Student: How does the starting design sit on its target?

Tutor: It is a 72-residue minibinder that sets two helices and their connecting loop against a bacterial acylphosphatase. Both the structures and the effects of mutations are inferred from computer predictions, not measured.

Student: Here is the target sequence: MTHSPDELTLTTERGVRMRIYGTVQGVAFRAATVEQARALGLTGWVRNRTDGSVEIEAYGPRAQIGELIRWAHQGPPAASVSRVDVSELGPGEMPPADFSVRDTF

And the starting binder: GMTDAEVTREYHHAVRAMETLVRLYRKFPELFDPADRKNFRESLVRWQALDVEYARRNGLVPTGKFTAADTQ

Predicted complex (target, then binder):
Amino acid sequence: MTHSPDELTLTTERGVRMRIYGTVQGVAFRAATVEQARALGLTGWVRNRTDGSVEIEAYGPRAQIGELIRWAHQGPPAASVSRVDVSELGPGEMPPADFSVRDTF
Amino acid sequence: GMTDAEVTREYHHAVRAMETLVRLYRKFPELFDPADRKNFRESLVRWQALDVEYARRNGLVPTGKFTAADTQ
Repeated sequence: MTHSPDELTLTTERGVRMRIYGTVQGVAFRAATVEQARALGLTGWVRNRTDGSVEIEAYGPRAQIGELIRWAHQGPPAASVSRVDVSELGPGEMPPADFSVRDTF
Repeated sequence: GMTDAEVTREYHHAVRAMETLVRLYRKFPELFDPADRKNFRESLVRWQALDVEYARRNGLVPTGKFTAADTQ
């Protein structure tokens, strides 16, 4: 089975936003996310939200984004993740050059 | 109380949690806010109790693998 170059290009990179609910703040979720995302070669950011959730934006190859999403359903050992909401980011988003922590919003 | 199976499961989970927290803190200490640091210290206390209880139930000596120095 063969794929055109355009089809492969369209499916090889993603940008996603995640909102992670549960017992997820105060459990080193942000530090763990930075480690995971950097190990996967992803760029973006993670922050706490004032509603108690953790928010992640991540950009990179489709397979590695999938791995980060799967990891986020577990989180670090001290976390208890109850729900992960995932949405796709549109083509107008500019990926950041690194992966960092942002201020609580 | 806890059954032997529950203590064993909780002990190994606490070891994994401490290994992860120690590694992350050494690598990214600036990313641990006050709540993260409090949780880290509480996790140490919980693991220390399990280290003693697991050892007692299995005829072992507590490992003492993690200490307060790891949280500094």

Which parts meet?

Tutor: The binder's first helix runs from target Pro77 to target Glu35. Its loop covers the target helix around Ala31 and Val34, and its second helix meets the target loop from Gly26 to Ala28. Every mutation is in the binder, and each step is compared with the running best.

Student: Step one changes arginine 23 to glutamine and leucine 24 to lysine, both in the first helix. Arg23 forms a salt bridge with target Glu35, and Leu24 rests on target Ala31, Ala32 and Glu35.

Tutor: The pair is expected to hurt badly. No reliable binding pose emerges, and this step alone cannot say which mutation is responsible.

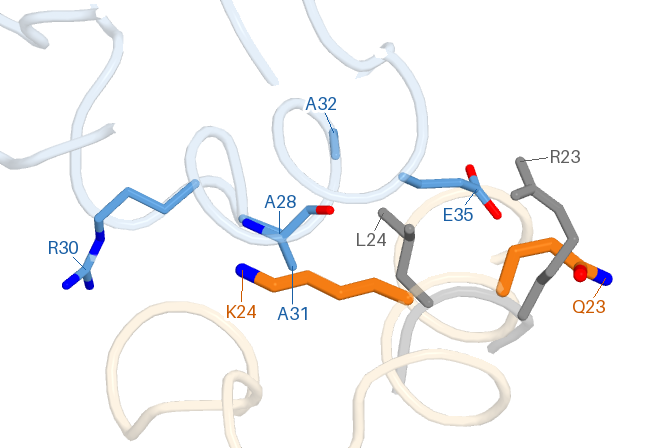
Arginine 23 to glutamine and leucine 24 to lysine, overlaid on the earlier pose near target Ala31, Ala32 and Glu35, with old side chains gray, new ones orange and target residues blue. In every panel, a dashed line is a polar contact in that particular model; the text goes by what most predictions agree on, which may be fewer bonds.

Student: What about alanine 17 to leucine with phenylalanine 32 to leucine? Ala17 grazes target Pro77, while Phe32, in the loop, lies against target Ala28 and Ala31.

Tutor: That comes out behind in the prediction. Leu17 reaches target Val27 and Ala78, but Leu32 has no lasting contact. Losing the ring may outweigh the gain.

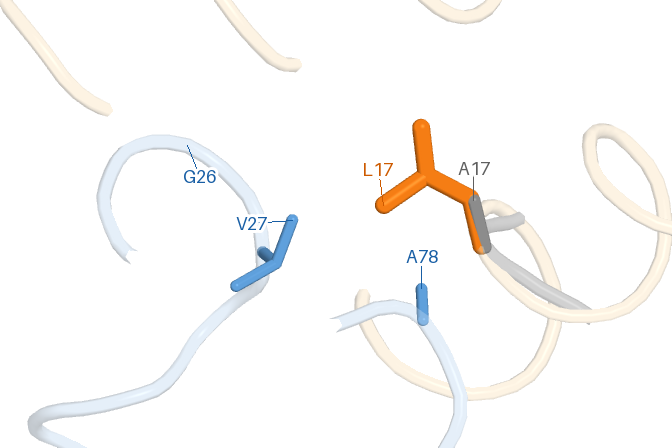
Alanine 17 to leucine near target Val27 and Ala78, with the old binder overlaid on the new pose.

Student: Next is phenylalanine 28 to histidine. This loop residue leans on target Val34 and Glu35.

Tutor: It is computed to be strongly unfavorable. His28 only brushes Glu35, and binder Asp36 loses its hold on the target's Gly26 to Ala28 loop. A smaller, more polar ring probably covers the valine poorly.

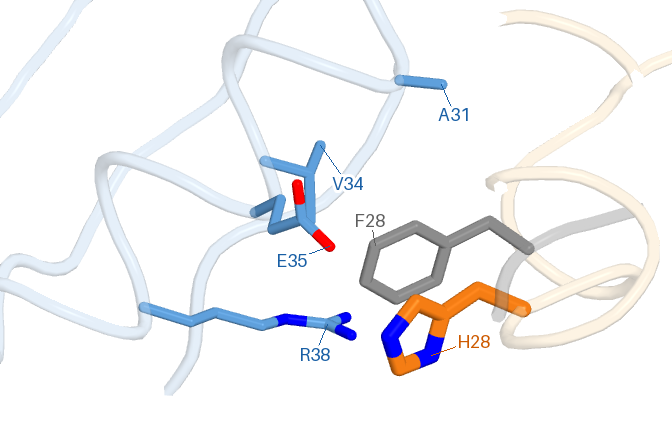
Phenylalanine 28 to histidine beside target Val34 and Glu35.

Student: And arginine 23 to glutamine alone, at the salt bridge with target Glu35?

Tutor: The prediction is about level. Gln23 hydrogen-bonds to Glu35, so a neutral partner seems sufficient, perhaps because binder Lys27 also pairs with that glutamate.

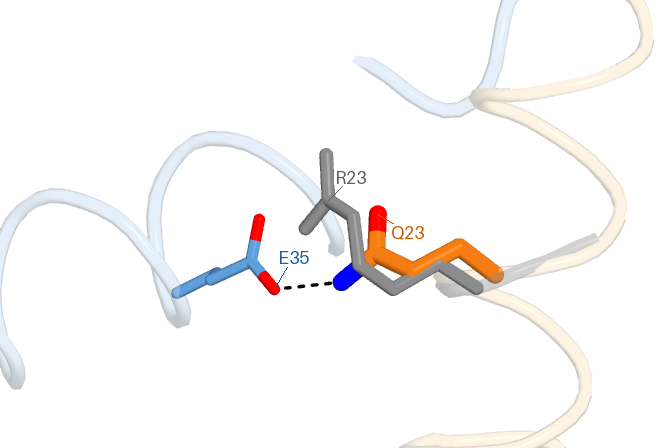
Arginine 23 to glutamine beside target Glu35.

Student: How does leucine 24 to phenylalanine fare, over target Ala31, Ala32 and Glu35?

Tutor: It comes out far behind. Phe24 keeps those contacts and adds target Ala28, while binder Ala17 and Leu21 gain contacts too. Yet binder Asp36 loses its grip on the target loop. The bulky ring may change how the binder seats.

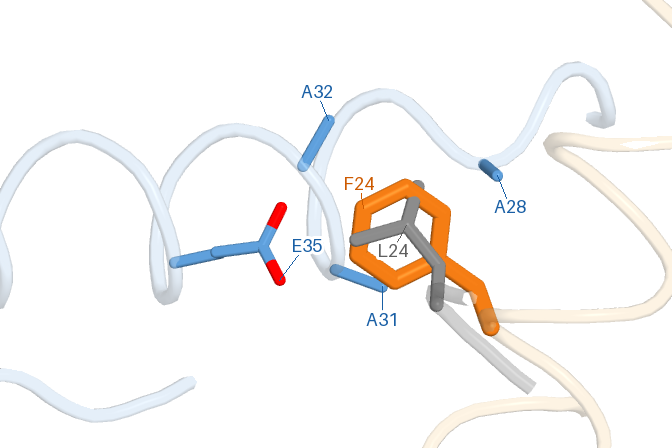
Leucine 24 to phenylalanine among target Ala28, Ala31, Ala32 and Glu35.

Student: Now leucine 24 to lysine alone, on the same target patch.

Tutor: Expect it to hurt greatly. Again no dependable pose is predicted, so the lysine is enough to account for step one. Although Glu35 is nearby, burying a charge against two alanines is probably too costly.

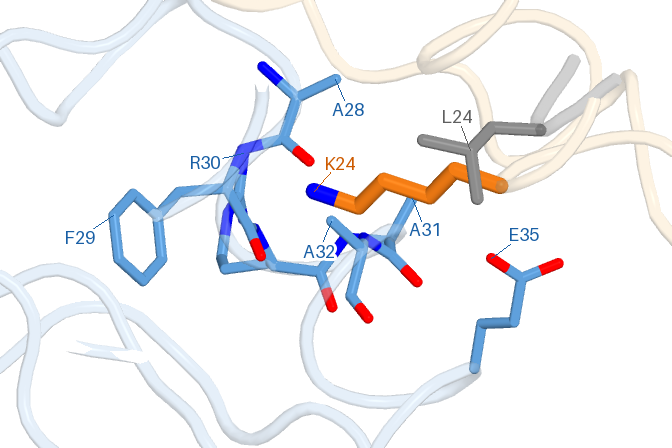
Leucine 24 to lysine, overlaid on the earlier pose near target Ala31, Ala32 and Glu35.

Student: Take leucine 24 to tyrosine with phenylalanine 32 to isoleucine. Both original residues touch target Ala31, and Phe32 also meets target Ala28.

Tutor: Together they are computed to be very unfavorable. Tyr24 adds Ala28 and a hydrogen bond to target Glu35, but Ile32 makes no consistent contact, and binder Asp36 loses its backbone hydrogen bonds. Excess bulk at 24 and the missing ring at 32 could both contribute.

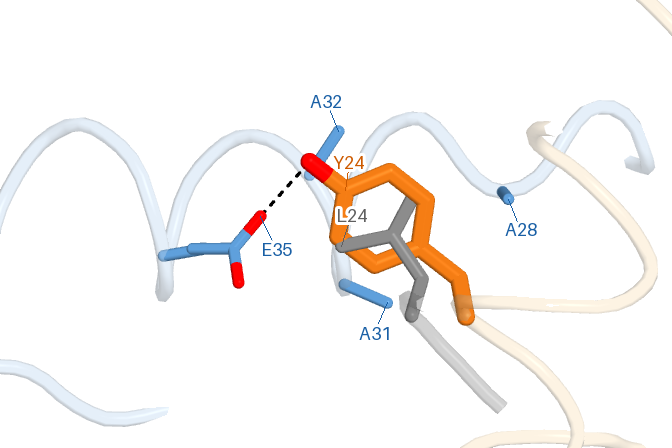
Leucine 24 to tyrosine among target Ala28, Ala31, Ala32 and Glu35.

Student: What of asparagine 39 to proline, in the second helix? Asn39 lightly touches target Gly26, Val27 and Ala78.

Tutor: This falls behind in the prediction. Pro39 sits against Gly26 and the first helix gains contacts, but binder Asp36 no longer bonds to the backbone of target Val27 and Ala28. Proline lacks a backbone amide hydrogen and may distort the helix.

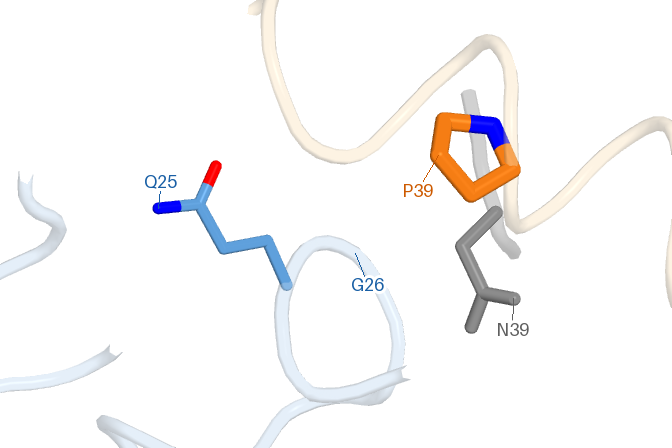
Asparagine 39 to proline near target Gln25 and Gly26, with the old binder overlaid on the new pose.

Student: Then comes leucine 21 to phenylalanine, in the first helix. Leu21 hardly reaches target Ala28.

Tutor: This is expected to help, and it becomes the running best. Phe21 spreads over target Val27, Ala28 and Ala78, although binder Phe32 lets go of target Ala31. The ring likely fills a nonpolar gap between two target loops.

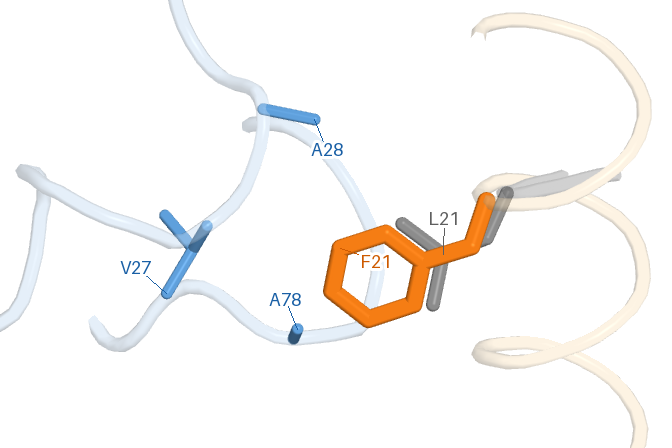
Leucine 21 to phenylalanine beside target Val27, Ala28 and Ala78.

Student: With Phe21 carried forward, consider leucine 24 to glutamine and leucine 31 to isoleucine. Leu24 covers target Ala31, Ala32 and Glu35; Leu31, in the loop, covers target Ala31, Val34 and Val101.

Tutor: The prediction puts this far behind, with no trustworthy pose. A polar group at 24 is a plausible cause, given the lysine result, but isoleucine's share is unknown.

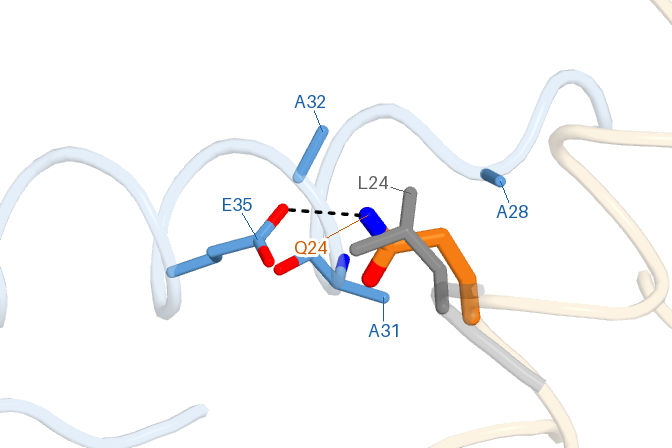
Leucine 24 to glutamine near target Ala31, Ala32 and Glu35.

Student: Suppose we change leucine 31 to aspartate and aspartate 36 to threonine. Leu31 has those same partners. Asp36 touches target Gly26, bonds to the backbone of target Val27 and Ala28, and forms a salt bridge with target Arg30.

Tutor: Little change is computed. Asp31 keeps only Val101, and Thr36 rests on Gly26 and Ala28 without the polar bonds. The contacts don't explain why these losses are tolerated.

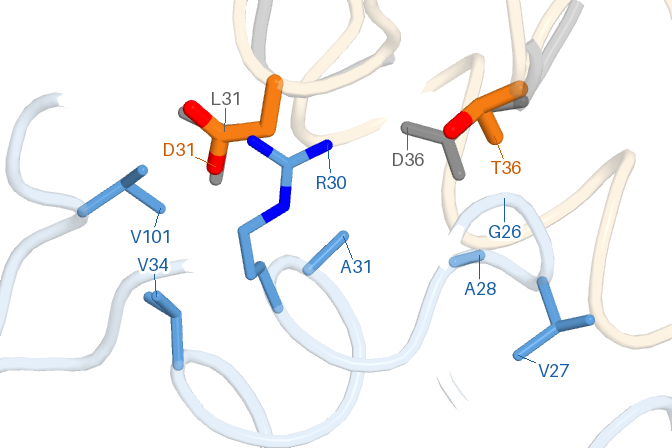
Leucine 31 to aspartate and aspartate 36 to threonine near target Gly26, Ala28, Arg30 and Val101.

Student: How about alanine 35 to valine with asparagine 39 to leucine? In the second helix, Ala35 skims target Gly26, and Asn39 now hydrogen-bonds to that glycine's backbone.

Tutor: They are expected to hurt considerably. Val35 finds no stable contact, Leu39 scarcely meets Gly26, and binder His13 and Phe21 lose target Pro77 and Ala78, respectively. The exposed backbone at Gly26 may prefer polar partners.

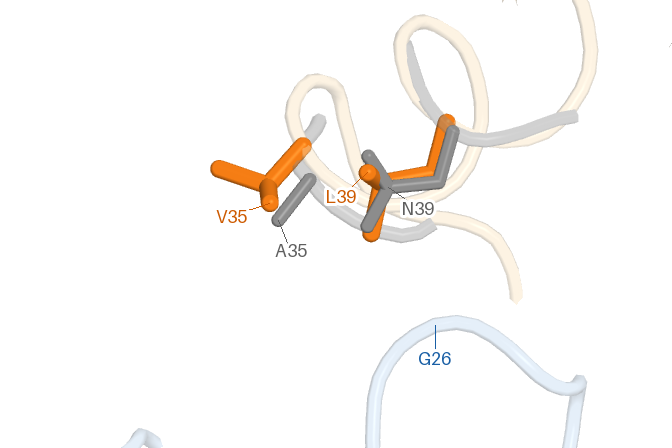
Alanine 35 to valine and asparagine 39 to leucine near target Gly26, with the old binder overlaid on the new pose.

Student: Next are phenylalanine 21 to glutamate and leucine 24 to isoleucine. Phe21 covers target Val27, Ala28 and Ala78, and Leu24 covers target Ala31, Ala32 and Glu35.

Tutor: The combination is unfavorable in the prediction. Glu21 makes only glancing contact, Ile24 keeps just the two alanines, and binder Phe28 slips off target Ala31 and Val34. Both mutations plausibly weaken the nonpolar packing.

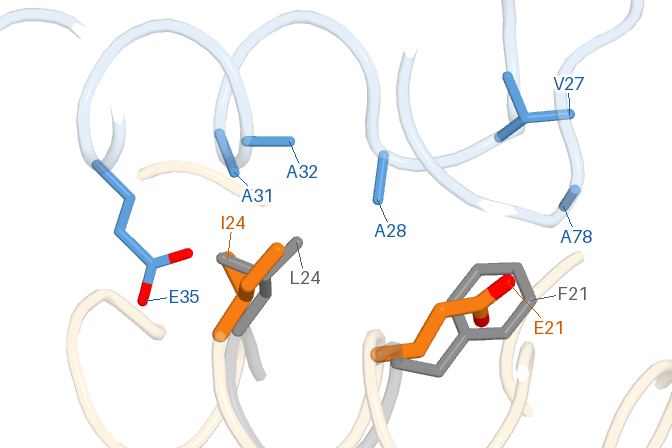
Phenylalanine 21 to glutamate and leucine 24 to isoleucine near target Val27, Ala28, Ala31 and Ala32.

Student: And phenylalanine 28 to lysine with leucine 31 to aspartate? Both loop residues currently lie on target Ala31 and Val34.

Tutor: That comes out a long way behind. The pose shifts, and Asp31 forms a salt bridge with target Arg38, but Lys28 brings its positive charge close to that same arginine. Since Asp31 was tolerated in another pairing, suspicion falls on losing Phe28, though this is not isolated.

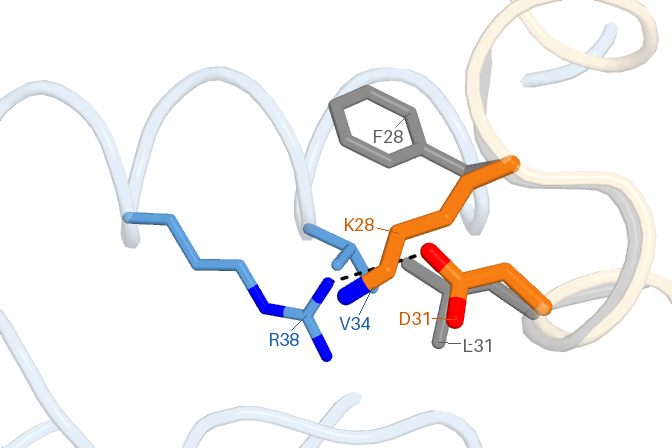
Phenylalanine 28 to lysine and leucine 31 to aspartate near target Val34 and Arg38, with the old binder overlaid on the new pose.

Student: What happens with alanine 35 to arginine and aspartate 36 to glutamate? Ala35 just reaches target Gly26, while Asp36 holds the target's Gly26 to Ala28 loop and Arg30.

Tutor: These are computed to be favorable, and both join Phe21 in the running best. Arg35 lies along Gly26 and hydrogen-bonds to target Gln25. Glu36 keeps Gly26, the Ala28 backbone bond and the Arg30 salt bridge, but drops the bond to Val27. Longer polar side chains may suit this edge, though neither can be credited alone.

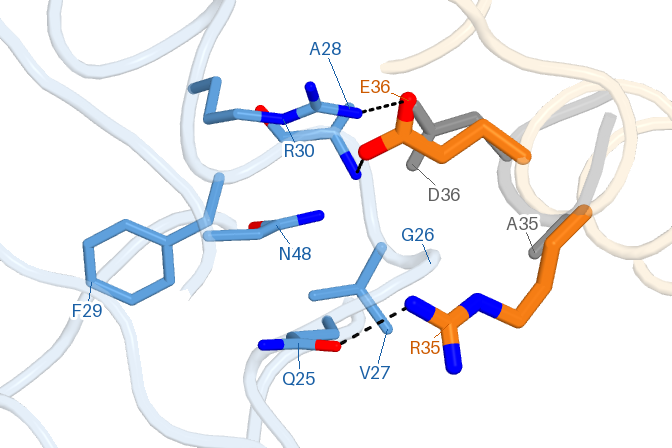
Alanine 35 to arginine and aspartate 36 to glutamate near target Gln25, Gly26, Ala28 and Arg30.

Student: Then lysine 27 to arginine, in the first helix, where Lys27 pairs with target Glu35?

Tutor: No real difference is expected. Arg27 makes the same salt bridge, so either positive side chain appears to serve.

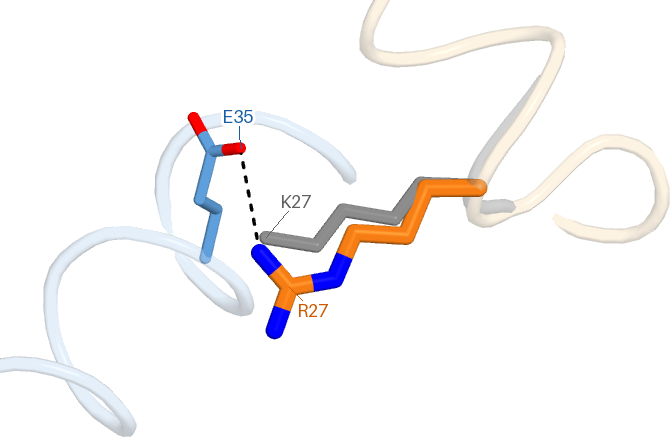
Lysine 27 to arginine beside target Glu35.

Student: What about arginine 23 to tyrosine with glutamate 36 to isoleucine? Arg23 pairs with target Glu35, and Glu36 engages target Gly26, Ala28 and Arg30.

Tutor: They come out roughly even with the running best. Tyr23 leans on Glu35 and hydrogen-bonds to it, while Ile36 rests on Gly26 and Ala28. Packing may compensate for the lost salt bridges.

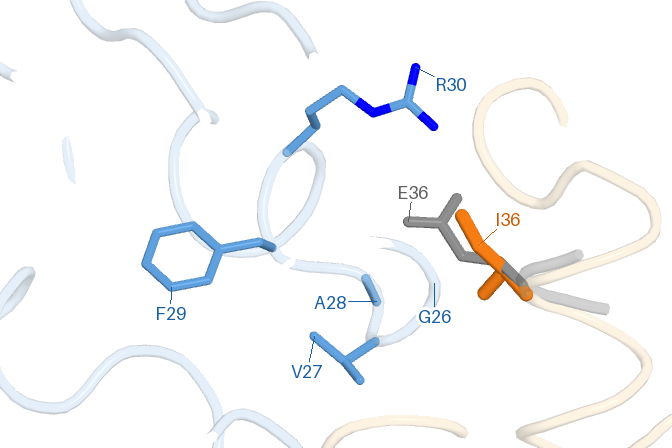
Glutamate 36 to isoleucine near target Gly26, Ala28 and Arg30.

Student: Which design is best overall?

Tutor: The one carrying leucine 21 to phenylalanine, alanine 35 to arginine and aspartate 36 to glutamate. It comes out far ahead of the start, with a confidently predicted interface.

Its sequence is: GMTDAEVTREYHHAVRAMETFVRLYRKFPELFDPRERKNFRESLVRWQALDVEYARRNGLVPTGKFTAADTQ

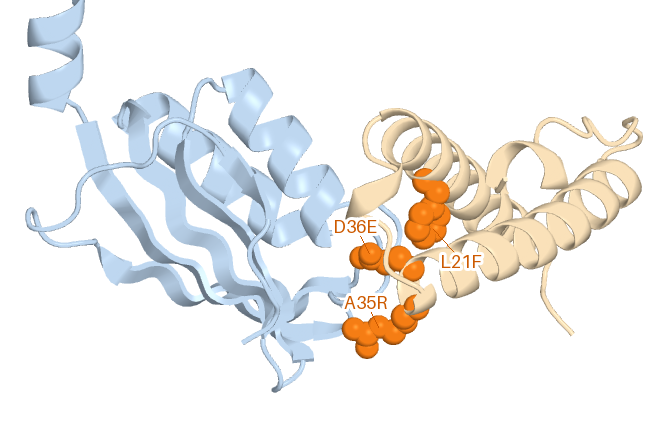
The final complex, with the target pale blue, the binder pale orange and the side chains that differ from the start as orange spheres.

Student: So what does this target want from a binder?

Tutor: The predictions favor a well-fitted nonpolar center: binder Phe21 over target Val27, Ala28 and Ala78, Leu24 over target Ala31 and Ala32, and Phe28 over target Val34. They also lean toward keeping Phe32, though it was only changed in pairs.

At the edge, they favor binder Arg35 and Glu36 together, facing target Gln25 and Arg30, with binder Asn39 bonding to the Gly26 backbone. Target Glu35 accepts a charged or hydrogen-bonding partner at binder position 23, and lysine or arginine at 27. Binder positions 31 and 36 tolerate quite different side chains in some pairings.

The predictions argue against polar or charged replacements in the center, aromatic bulk at 24, proline at 39, and valine at 35 paired with leucine at 39.